# Side-chain changes in a minibinder against a Paracoccaceae thioesterase domain-containing protein

The starting design was a 71-residue minibinder that lay against the strands and C-terminal tail of its target, a thioesterase domain-containing protein from Paracoccaceae. All structures and verdicts on binding here come from computed predictions of the interface, and none was measured.

Target sequence: MPDQYFAEGPEDFPPLEEVLSMSGLDYIRKMVSGEVPSPTVQKLMAYRISEVEEGRVTCRGTPGHPQTNGYGGIHGGWYAMMLDTVMTCAVITGLKKGQTQTTLEFKVNLIRAIKPGTEVIGVGQLDHIGRSTGVARGEIRGAEDGRLYATGTATCFVMTPEL

Starting design: SELADLLDDENGEAAKHPLFQEAMFEVMTQLVKAKKAKGIPKDEIRAYIEKAYAKNYMPQDALDALLKLLD

Structure prediction before any mutation:
């Protein structure tokens, strides 16, 4: 995988006009290649987008001590952050030039506890992309054993501003 | 196609949602600021903003705020 490039602030991202000049798939591919930065939160949460194709985004992460709750388990917000990333990015890969999106809602189902130090894979899958909405689902599974840790769904608004 | 319009934008409800309107306002703010930075004439930027408003992307107070960026 290419070296990971994380933003240090919002000024590190391309200006919005440049983002809108390309398809959402091309944009996420540039994020994976390191041509544009990944959001800083992904560094903080110890995961990265590792693969992308139209309608499908894959993240890998190994949450550890910094991602624990007050009882030594992996915080439920970590699952949510990874699922939000893969589901929202799956919607982004369906955007045409001139389109952008914002998340309306997402839900996660925590199914199994991740033991700190376990590598897991999050996959987001686009279910629907249209003029005004995008819908995706996601899941988190163990990288070694495929064990299901969480599922989720997301609905996004699709916006087509005039340039 | 009529079916695609029916499934995705039949009632225009997305543009009425407060979260859609807030997100669109943020997008339009960035695009207006970019046009100003490129030196596009104020009258041209104003026409751009008014055209976006006419497409029902945002409420009156968002229009007023965007126009104020040209001051």
């Amino acid at each position: 995988m290419p070296d990971q490039y994380f933003a240090e602030g919002p000024e590190d991202f391309p200006p919005l006009e440049e983002v809108l000049s390309m398809s959402g798939l091309d944009y996420i591919r540039k994020m994976v290649s390191g041509e544009v930065p990944s959001p800083t939160v992904q560094k903080l949460m110890a995961y990265r987008i590792s693969e992308v194709e139209e309608g499908r985004v894959t993240c890998r992460g190994t949450p550890g001590h910094p991602q624990t709750n007050g009882y030594g388990g992996i915080h439920g917000g970590w699952y949510a952050m990874m699922l939000d990333t893969v589901m929202t990015c799956a919607v982004i890969t369906g955007l045409k030039k001139g389109q952008t999106q914002t998340t309306l809602e997402f839900k996660v189902n925590l199914i199994r506890a991740i033991k700190p130090g376990t590598e897991v894979i999050g996959v987001g899958q686009l279910d629907h992309i249209g003029r005004s909405t995008g819908v995706a689902r996601g899941e988190i599974r163990g990288a070694e054993d495929g064990r299901l840790y969480a599922t989720g769904t997301a609905t996004c608004f699709v916006m087509t501003p005039e340039l | 196609s009529e079916l695609a319009d029916l499934l995705d934008d039949e009632n225009g409800e997305a543009a009425k949602h407060p979260l859609f309107q807030e997100a669109m306002f943020e997008v339009m703010t960035q695009l207006v600021k970019a046009k100003k930075a490129k030196g596009i004439p104020k009258d041209e930027i104003r026409a751009y903003i008014e055209k976006a408003y006419a497409k029902n992307y945002m409420p009156q107070d968002a229009l007023d705020a965007l126009l104020k960026l040209l001051d």

The binder's N-terminal loop hydrogen-bonded through Asp8 to target residues Arg131 to Thr133. Helix 1 laid Leu19, Phe20, Ala23 and Met24 across the target's Thr102, Leu104, Phe157 and Met159, then reached target Leu16 with Val27, Gln30 and Leu31. From helix 2, Lys51 and Lys55 formed salt bridges with target Glu162.

Each round was built on, and compared with, the working design, meaning the best so far. All changes were to the binder.

## The helices and the target's C-terminal stretch

Round 1 introduced Val27Ile/Tyr48Trp, and predicted affinity held roughly level. The larger Ile27 added target Thr100 and Met159 to valine's partners, Leu16 and Pro161. On helix 2, Trp48 hydrogen-bonded to the backbone of target Leu163 instead of Glu162. The extra contact brought no net benefit, and the starting design was kept.

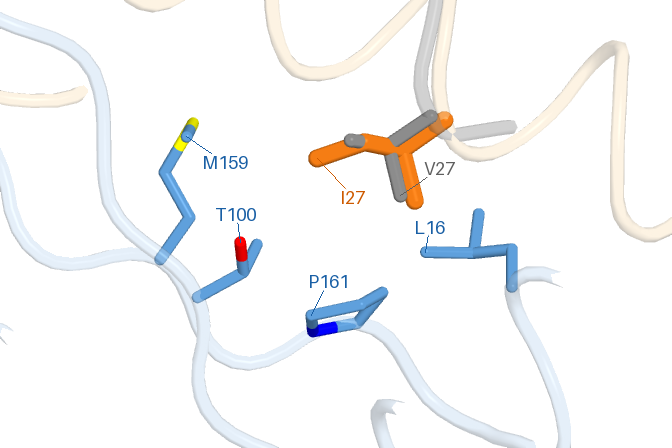
Val27Ile, with the old side chain in gray, the new in orange, and target Leu16, Thr100, Met159 and Pro161 in blue. Throughout, dashed lines are the polar contacts of just the one model drawn; the description keeps to bonds found in a majority of the models.

With Ala23Asp/Lys35Val in round 2, predicted affinity fell steeply, and the binder could not be placed reliably. Ala23 had rested against target Thr102 and Met159, whereas Lys35 only grazed the target. The cost of burying a carboxylate on that largely nonpolar surface was the likelier cause.

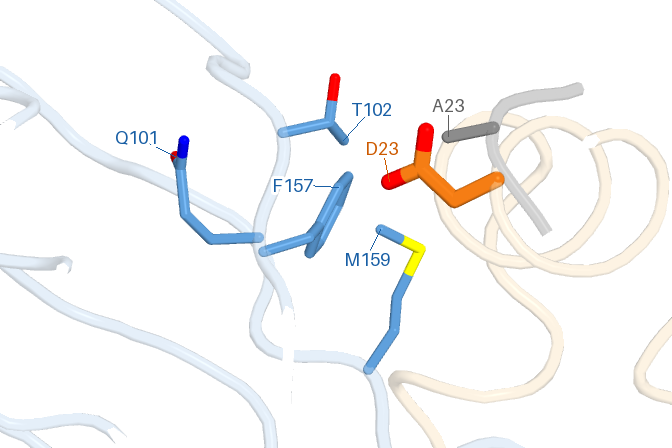
Ala23Asp, overlaid on the earlier pose, with target Thr102, Phe157 and Met159.

Round 3, Ala23Met/Lys51Arg, was predicted to strengthen binding and became the working design. Met23 met the same target residues as alanine, Thr102 and Met159, and its long, flexible side chain plausibly covered them better. Arg51 gave up the salt bridge to target Glu162. Elsewhere, binder Leu19 gained target Phe157, and Asp9 reached target Ser132 as Asp8 loosened its hold.

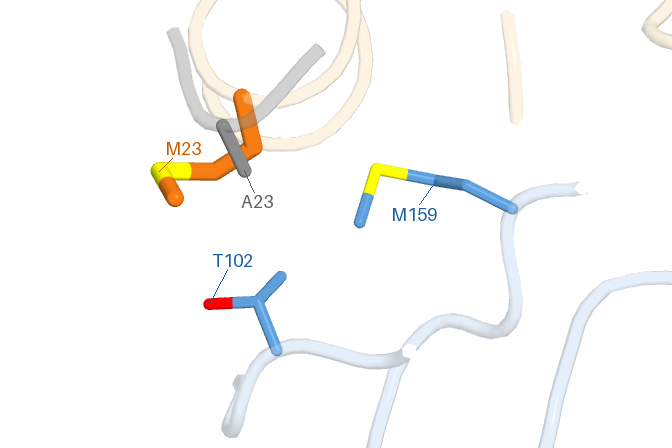
Ala23Met beside target Thr102 and Met159.

The changes Asp5Ser/Lys35Arg made the modelled interface deteriorate in round 4. Position 5 had no lasting contact in either form. Arg35 formed a new salt bridge with target Glu162, but helix 2 lost packing against target Thr160, Pro161 and Leu163, which may have outweighed an exposed ion pair.

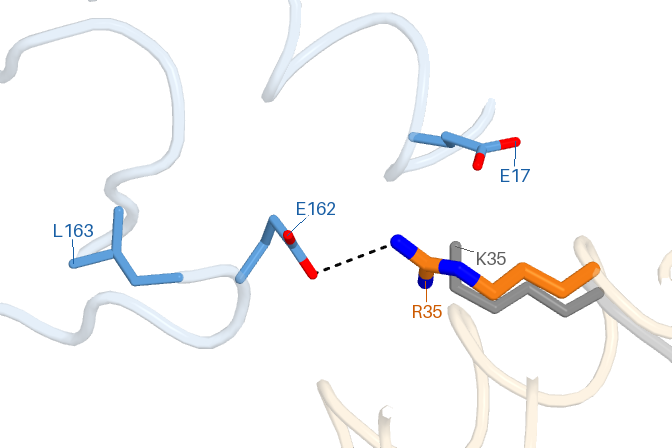
Lys35Arg with target Glu17, Glu162 and Leu163.

In round 5, Phe20Met/Lys55Glu lowered predicted affinity. Met20 still touched target Phe157 and Met159, though without an aromatic face to offer them. Glu55 lost lysine's packing on target Thr160 and its salt bridge to Glu162, as expected when an acid replaces a base beside another acid. Either change could have been responsible.

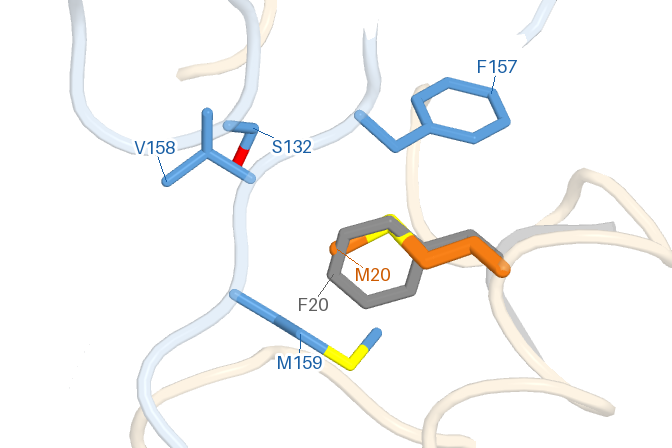
Phe20Met near target Phe157 and Met159.

## The N-terminal loop and the flanks of the helices

Round 6 tried Leu7Ile/Met23Ile, which was predicted to weaken binding greatly. Ile7 settled against target Thr133, which leucine had only brushed, while binder Asp9 lost target Ser132. Ile23 kept methionine's partners, so the contacts did little to explain so large a drop. Branching near the backbone may have suited this helical site less well than alanine or methionine.

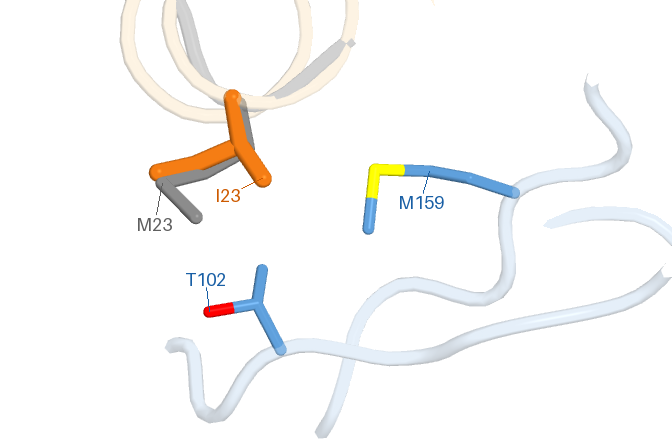
Met23Ile against target Thr102 and Met159.

For Leu7Glu/Gln30Phe, in round 7, predicted affinity fell. Glu7 skirted target His128 and Thr133 as leucine had, and Phe30 lay on target Leu16 as glutamine had. Neither found a new partner, while binder Asp9, Ala52 and Lys55 each lost some packing.

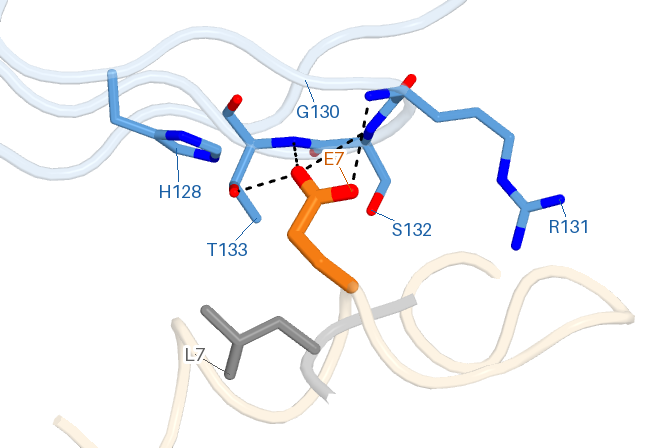
Leu7Glu, with the old binder overlaid on the new pose, near target His128 and Thr133.

Round 8 brought Ala14Gly/Lys35Phe, and the modelled interface deteriorated so severely that no dependable pose remained. Glycine removed the methyl group that had touched target Phe157 and probably made the loop more flexible. Phenylalanine put a nonpolar ring at a peripheral site near target Glu17. Their effects could not be separated.

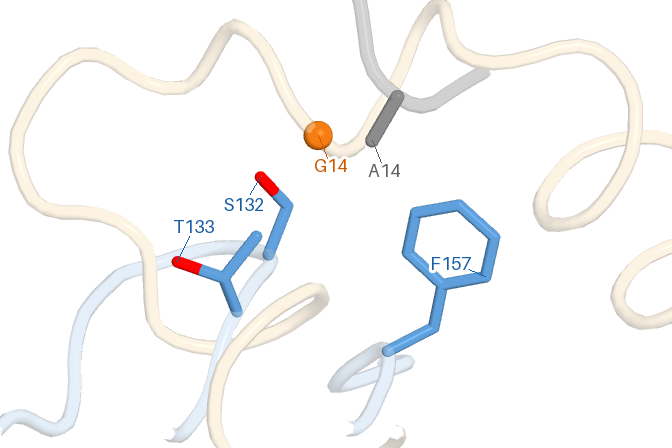
Ala14Gly, overlaid on the earlier pose, with target Ser132, Thr133 and Phe157.

With Leu7Val/Lys55Phe in round 9, predicted affinity rose, and both changes entered the working design. Val7 stayed at the margin. Phe55 traded the salt bridge with target Glu162 for packing against Arg131 and Leu163, retained Thr160, and hydrogen-bonded to Arg131 through its own backbone. An aromatic ring can lie along an arginine side chain, which may have helped. Binder Asp9 also gained hydrogen bonds to target His128 and the Arg131 backbone, while losing that to Ser132.

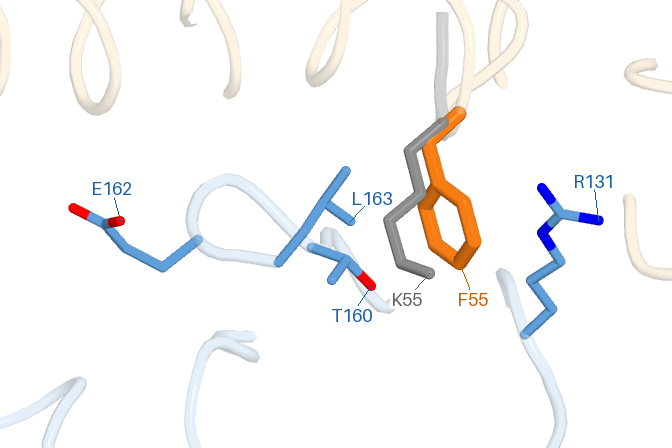
Lys55Phe among target Arg131, Thr160, Glu162 and Leu163.

Asp5Ser/Val27Ile left predicted affinity essentially unchanged in round 10 and was not adopted. Position 5 again lacked a regular partner, and Ile27 exchanged target Leu16 for Met159 while keeping Pro161. Serine's apparent harmlessness here pointed to Arg35 as the liability in round 4.

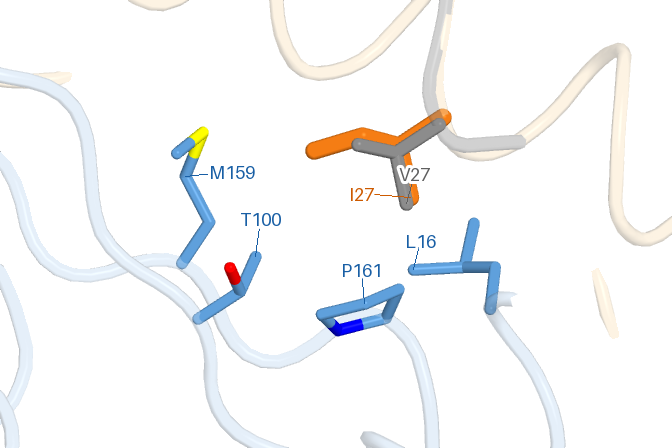
Val27Ile with target Leu16, Met159 and Pro161.

Round 11 combined Lys35Arg/Phe55Arg, and predicted affinity dropped sharply. Arg35 formed salt bridges with target Glu17 and Glu162. Arg55, however, lost the ring's packing on target Arg131 and Thr160 and brought its positive charge close to Arg131. Repulsion may have contributed, and helix 1 also slipped from some contacts with target Leu16 and Thr102.

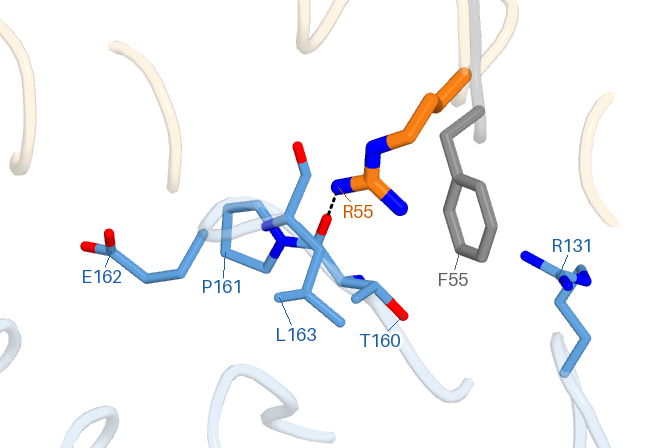
Phe55Arg near target Arg131, Thr160 and Leu163.

In round 12, Leu3Asp/Glu10Asp improved the modelled interface and was carried forward. Neither original residue had held a persistent contact. Asp3 only grazed target Leu163, but the shortened acid at position 10 hydrogen-bonded to target Ser132. The loop as a whole engaged more closely: Leu6 met target Lys96, Val7 formed a main-chain hydrogen bond with target Arg131, and Asp8 leaned on that arginine. The benefit probably came from this better seating.

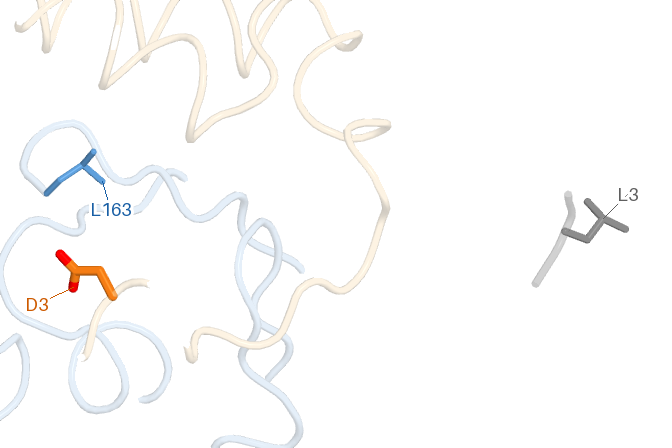
Leu3Asp, with the old binder overlaid on the new pose, near target Leu163.

## The strand surface and the loop around target Arg131

Round 13, Met23Ala/Val27Ile, was predicted to weaken binding. Ala23 still touched target Thr102 and Met159, and Ile27 added Met159, but the binder's loop lost its main-chain bond and salt bridge to target Arg131. Because Ile27 had appeared in pairs with no net effect, the missing bulk of methionine was the likelier cause.

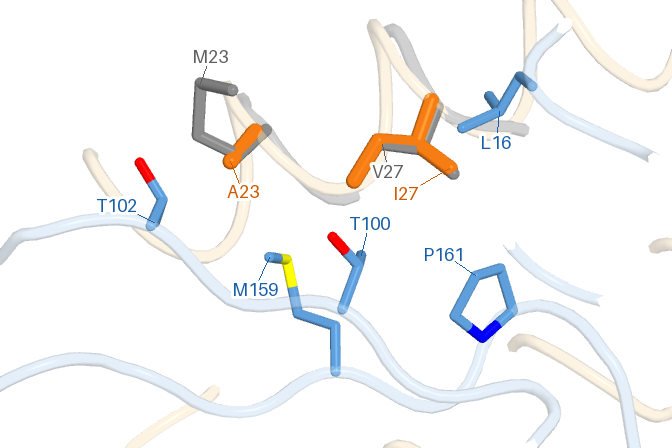
Met23Ala and Val27Ile with target Leu16, Thr102, Met159 and Pro161.

With Phe55Arg/Asp71Asn in round 14, predicted affinity declined. Position 71 lay off the interface, which implicated position 55. Arg55 preserved the backbone hydrogen bond to target Arg131 but no longer packed against it, and binder Asp8 lost its salt bridge to the same residue.

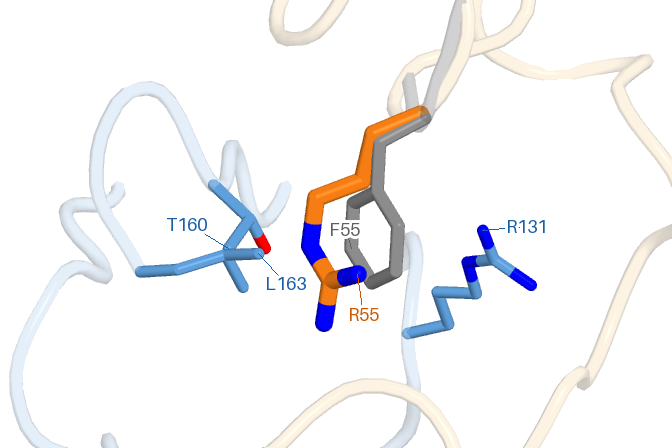
Phe55Arg with target Arg131, Thr160 and Leu163.

The modelled interface also deteriorated with Tyr48Trp/Phe55Arg in round 15. Trp48 exchanged tyrosine's hydrogen bond to the target's Pro161 backbone for a bond to, and packing on, Glu162. Arg55 added hydrogen bonds to the backbone of target Thr160 and Pro161. These polar gains apparently could not replace the ring against Arg131.

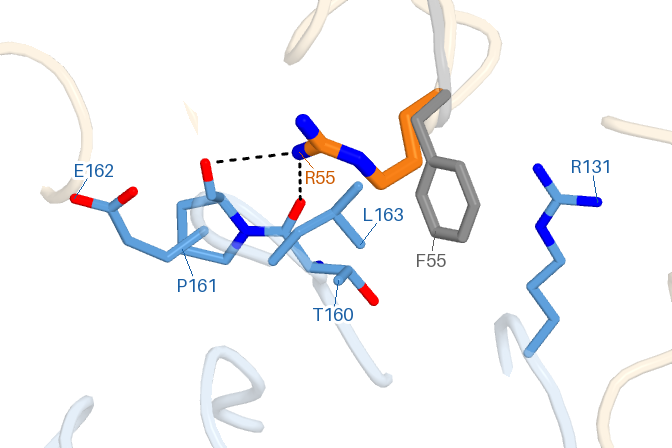
Phe55Arg beside target Arg131, Thr160, Pro161 and Leu163.

Round 16 made the changes Asp9Glu/Asp10Val, and predicted affinity fell. Asp9 had hydrogen-bonded to target His128, Thr133 and the backbone from Arg131 to Thr133, and Asp10 to Ser132. Neither replacement kept a stable contact, although binder Asp8 took over some bonds. Glutamate retained the charge, suggesting that side-chain length mattered, while valine had no polar group to offer.

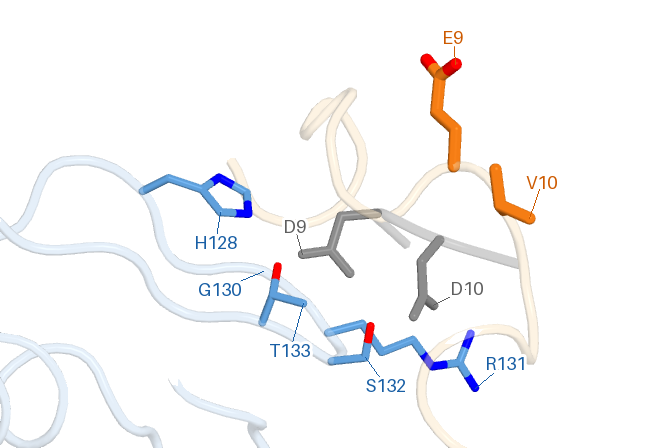
Asp9Glu and Asp10Val at the target segment from His128 to Thr133.

In round 17, Tyr48Lys/Phe55Leu was predicted to weaken binding. Lys48 lost the hydrogen bond to target Pro161, and Leu55 abandoned target Arg131, Thr160 and Leu163 for Glu162. The binder shifted, gaining helix 1 contacts but losing loop contacts. Hydrophobicity alone seemed insufficient at position 55, though the loss of Tyr48 clouded that reading.

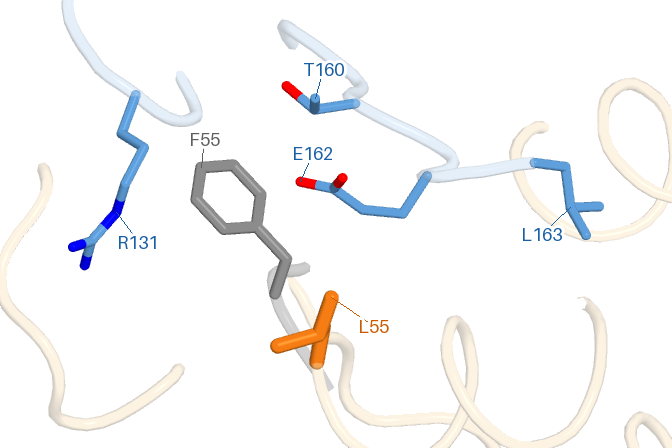
Phe55Leu with target Arg131, Thr160, Glu162 and Leu163.

## The nonpolar face of helix 1

Glu2Leu/Phe20Leu caused a large fall in predicted affinity in round 18. Leu2 lost glutamate's faint contact with target Lys96, and the loop shed bonds to target Arg131. Leu20 still touched target Phe157 and Met159. Like methionine earlier, it may have fitted there less well than a flat ring, although neither substitution was tested alone.

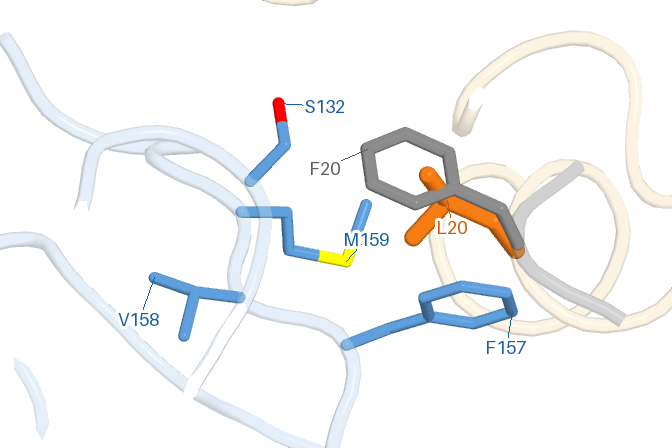
Phe20Leu near target Phe157 and Met159.

With Leu31Ala/Asn56Leu in round 19, the modelled interface deteriorated drastically, leaving no trustworthy placement. Leu31 had spanned the target's helix (Leu16, Glu17, Leu20) and tail (Pro161, Glu162), a gap alanine was probably too small to fill. Asn56 had hydrogen-bonded to the backbone of target Thr160, which a leucine side chain cannot do.

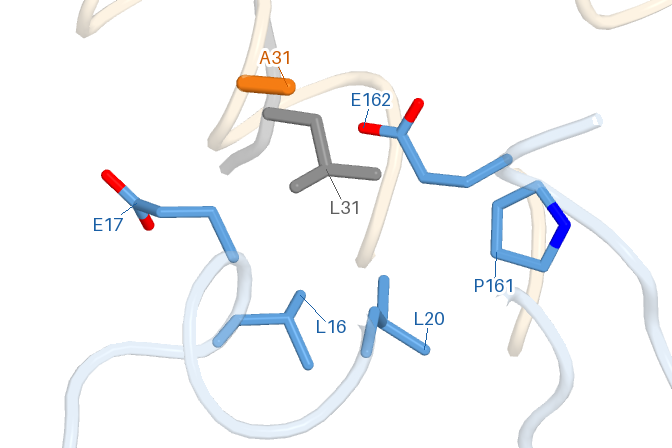
Leu31Ala, overlaid on the earlier pose, with target Leu16, Glu17, Leu20, Pro161 and Glu162.

## The interface as a whole

The best design overall was that of round 12, which carried Leu3Asp/Leu7Val/Glu10Asp/Ala23Met/Lys51Arg/Lys55Phe. Its interface was modelled with confidence, and its predicted affinity was far above that of the starting design.

Final design: SEDADLVDDDNGEAAKHPLFQEMMFEVMTQLVKAKKAKGIPKDEIRAYIERAYAFNYMPQDALDALLKLLD

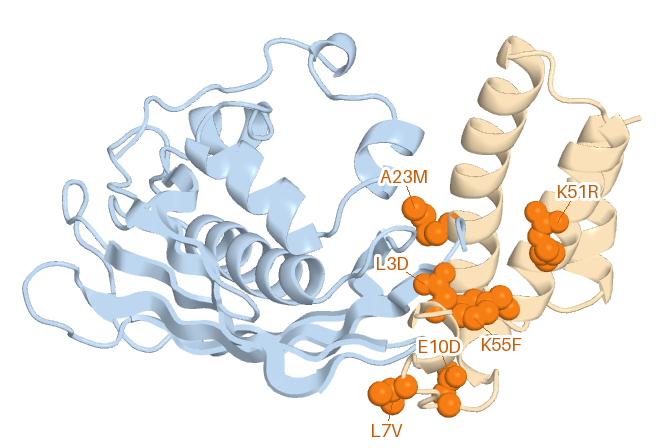
The whole final complex, with the target in pale blue, the binder in pale orange, and side chains that differ from the start as orange spheres.

Since changes came in pairs, the preferences at single positions remain inferences. On helix 1, the predictions favored a continuous nonpolar face: aromatic Phe20 against target Phe157 and Met159, long unbranched Met23 over target Thr102 and Met159, and Leu31 between the target's helix and tail. Valine and isoleucine served about equally at position 27.

At the target's His128 to Thr133 segment, they favored short acids at binder positions 8 to 10, with Asp9 central to the hydrogen bonding. On helix 2, they favored Phe55 against target Arg131, Thr160 and Leu163, with Tyr48 and Asn56 bonding to the backbone of the target's tail.

The predictions argued against charge or branching at binder position 23, loss of the rings at 20 and 55, glycine at 14, a small residue at 31, and a longer acid at 9. Added salt bridges to target Glu17 and Glu162 did not make up for lost packing.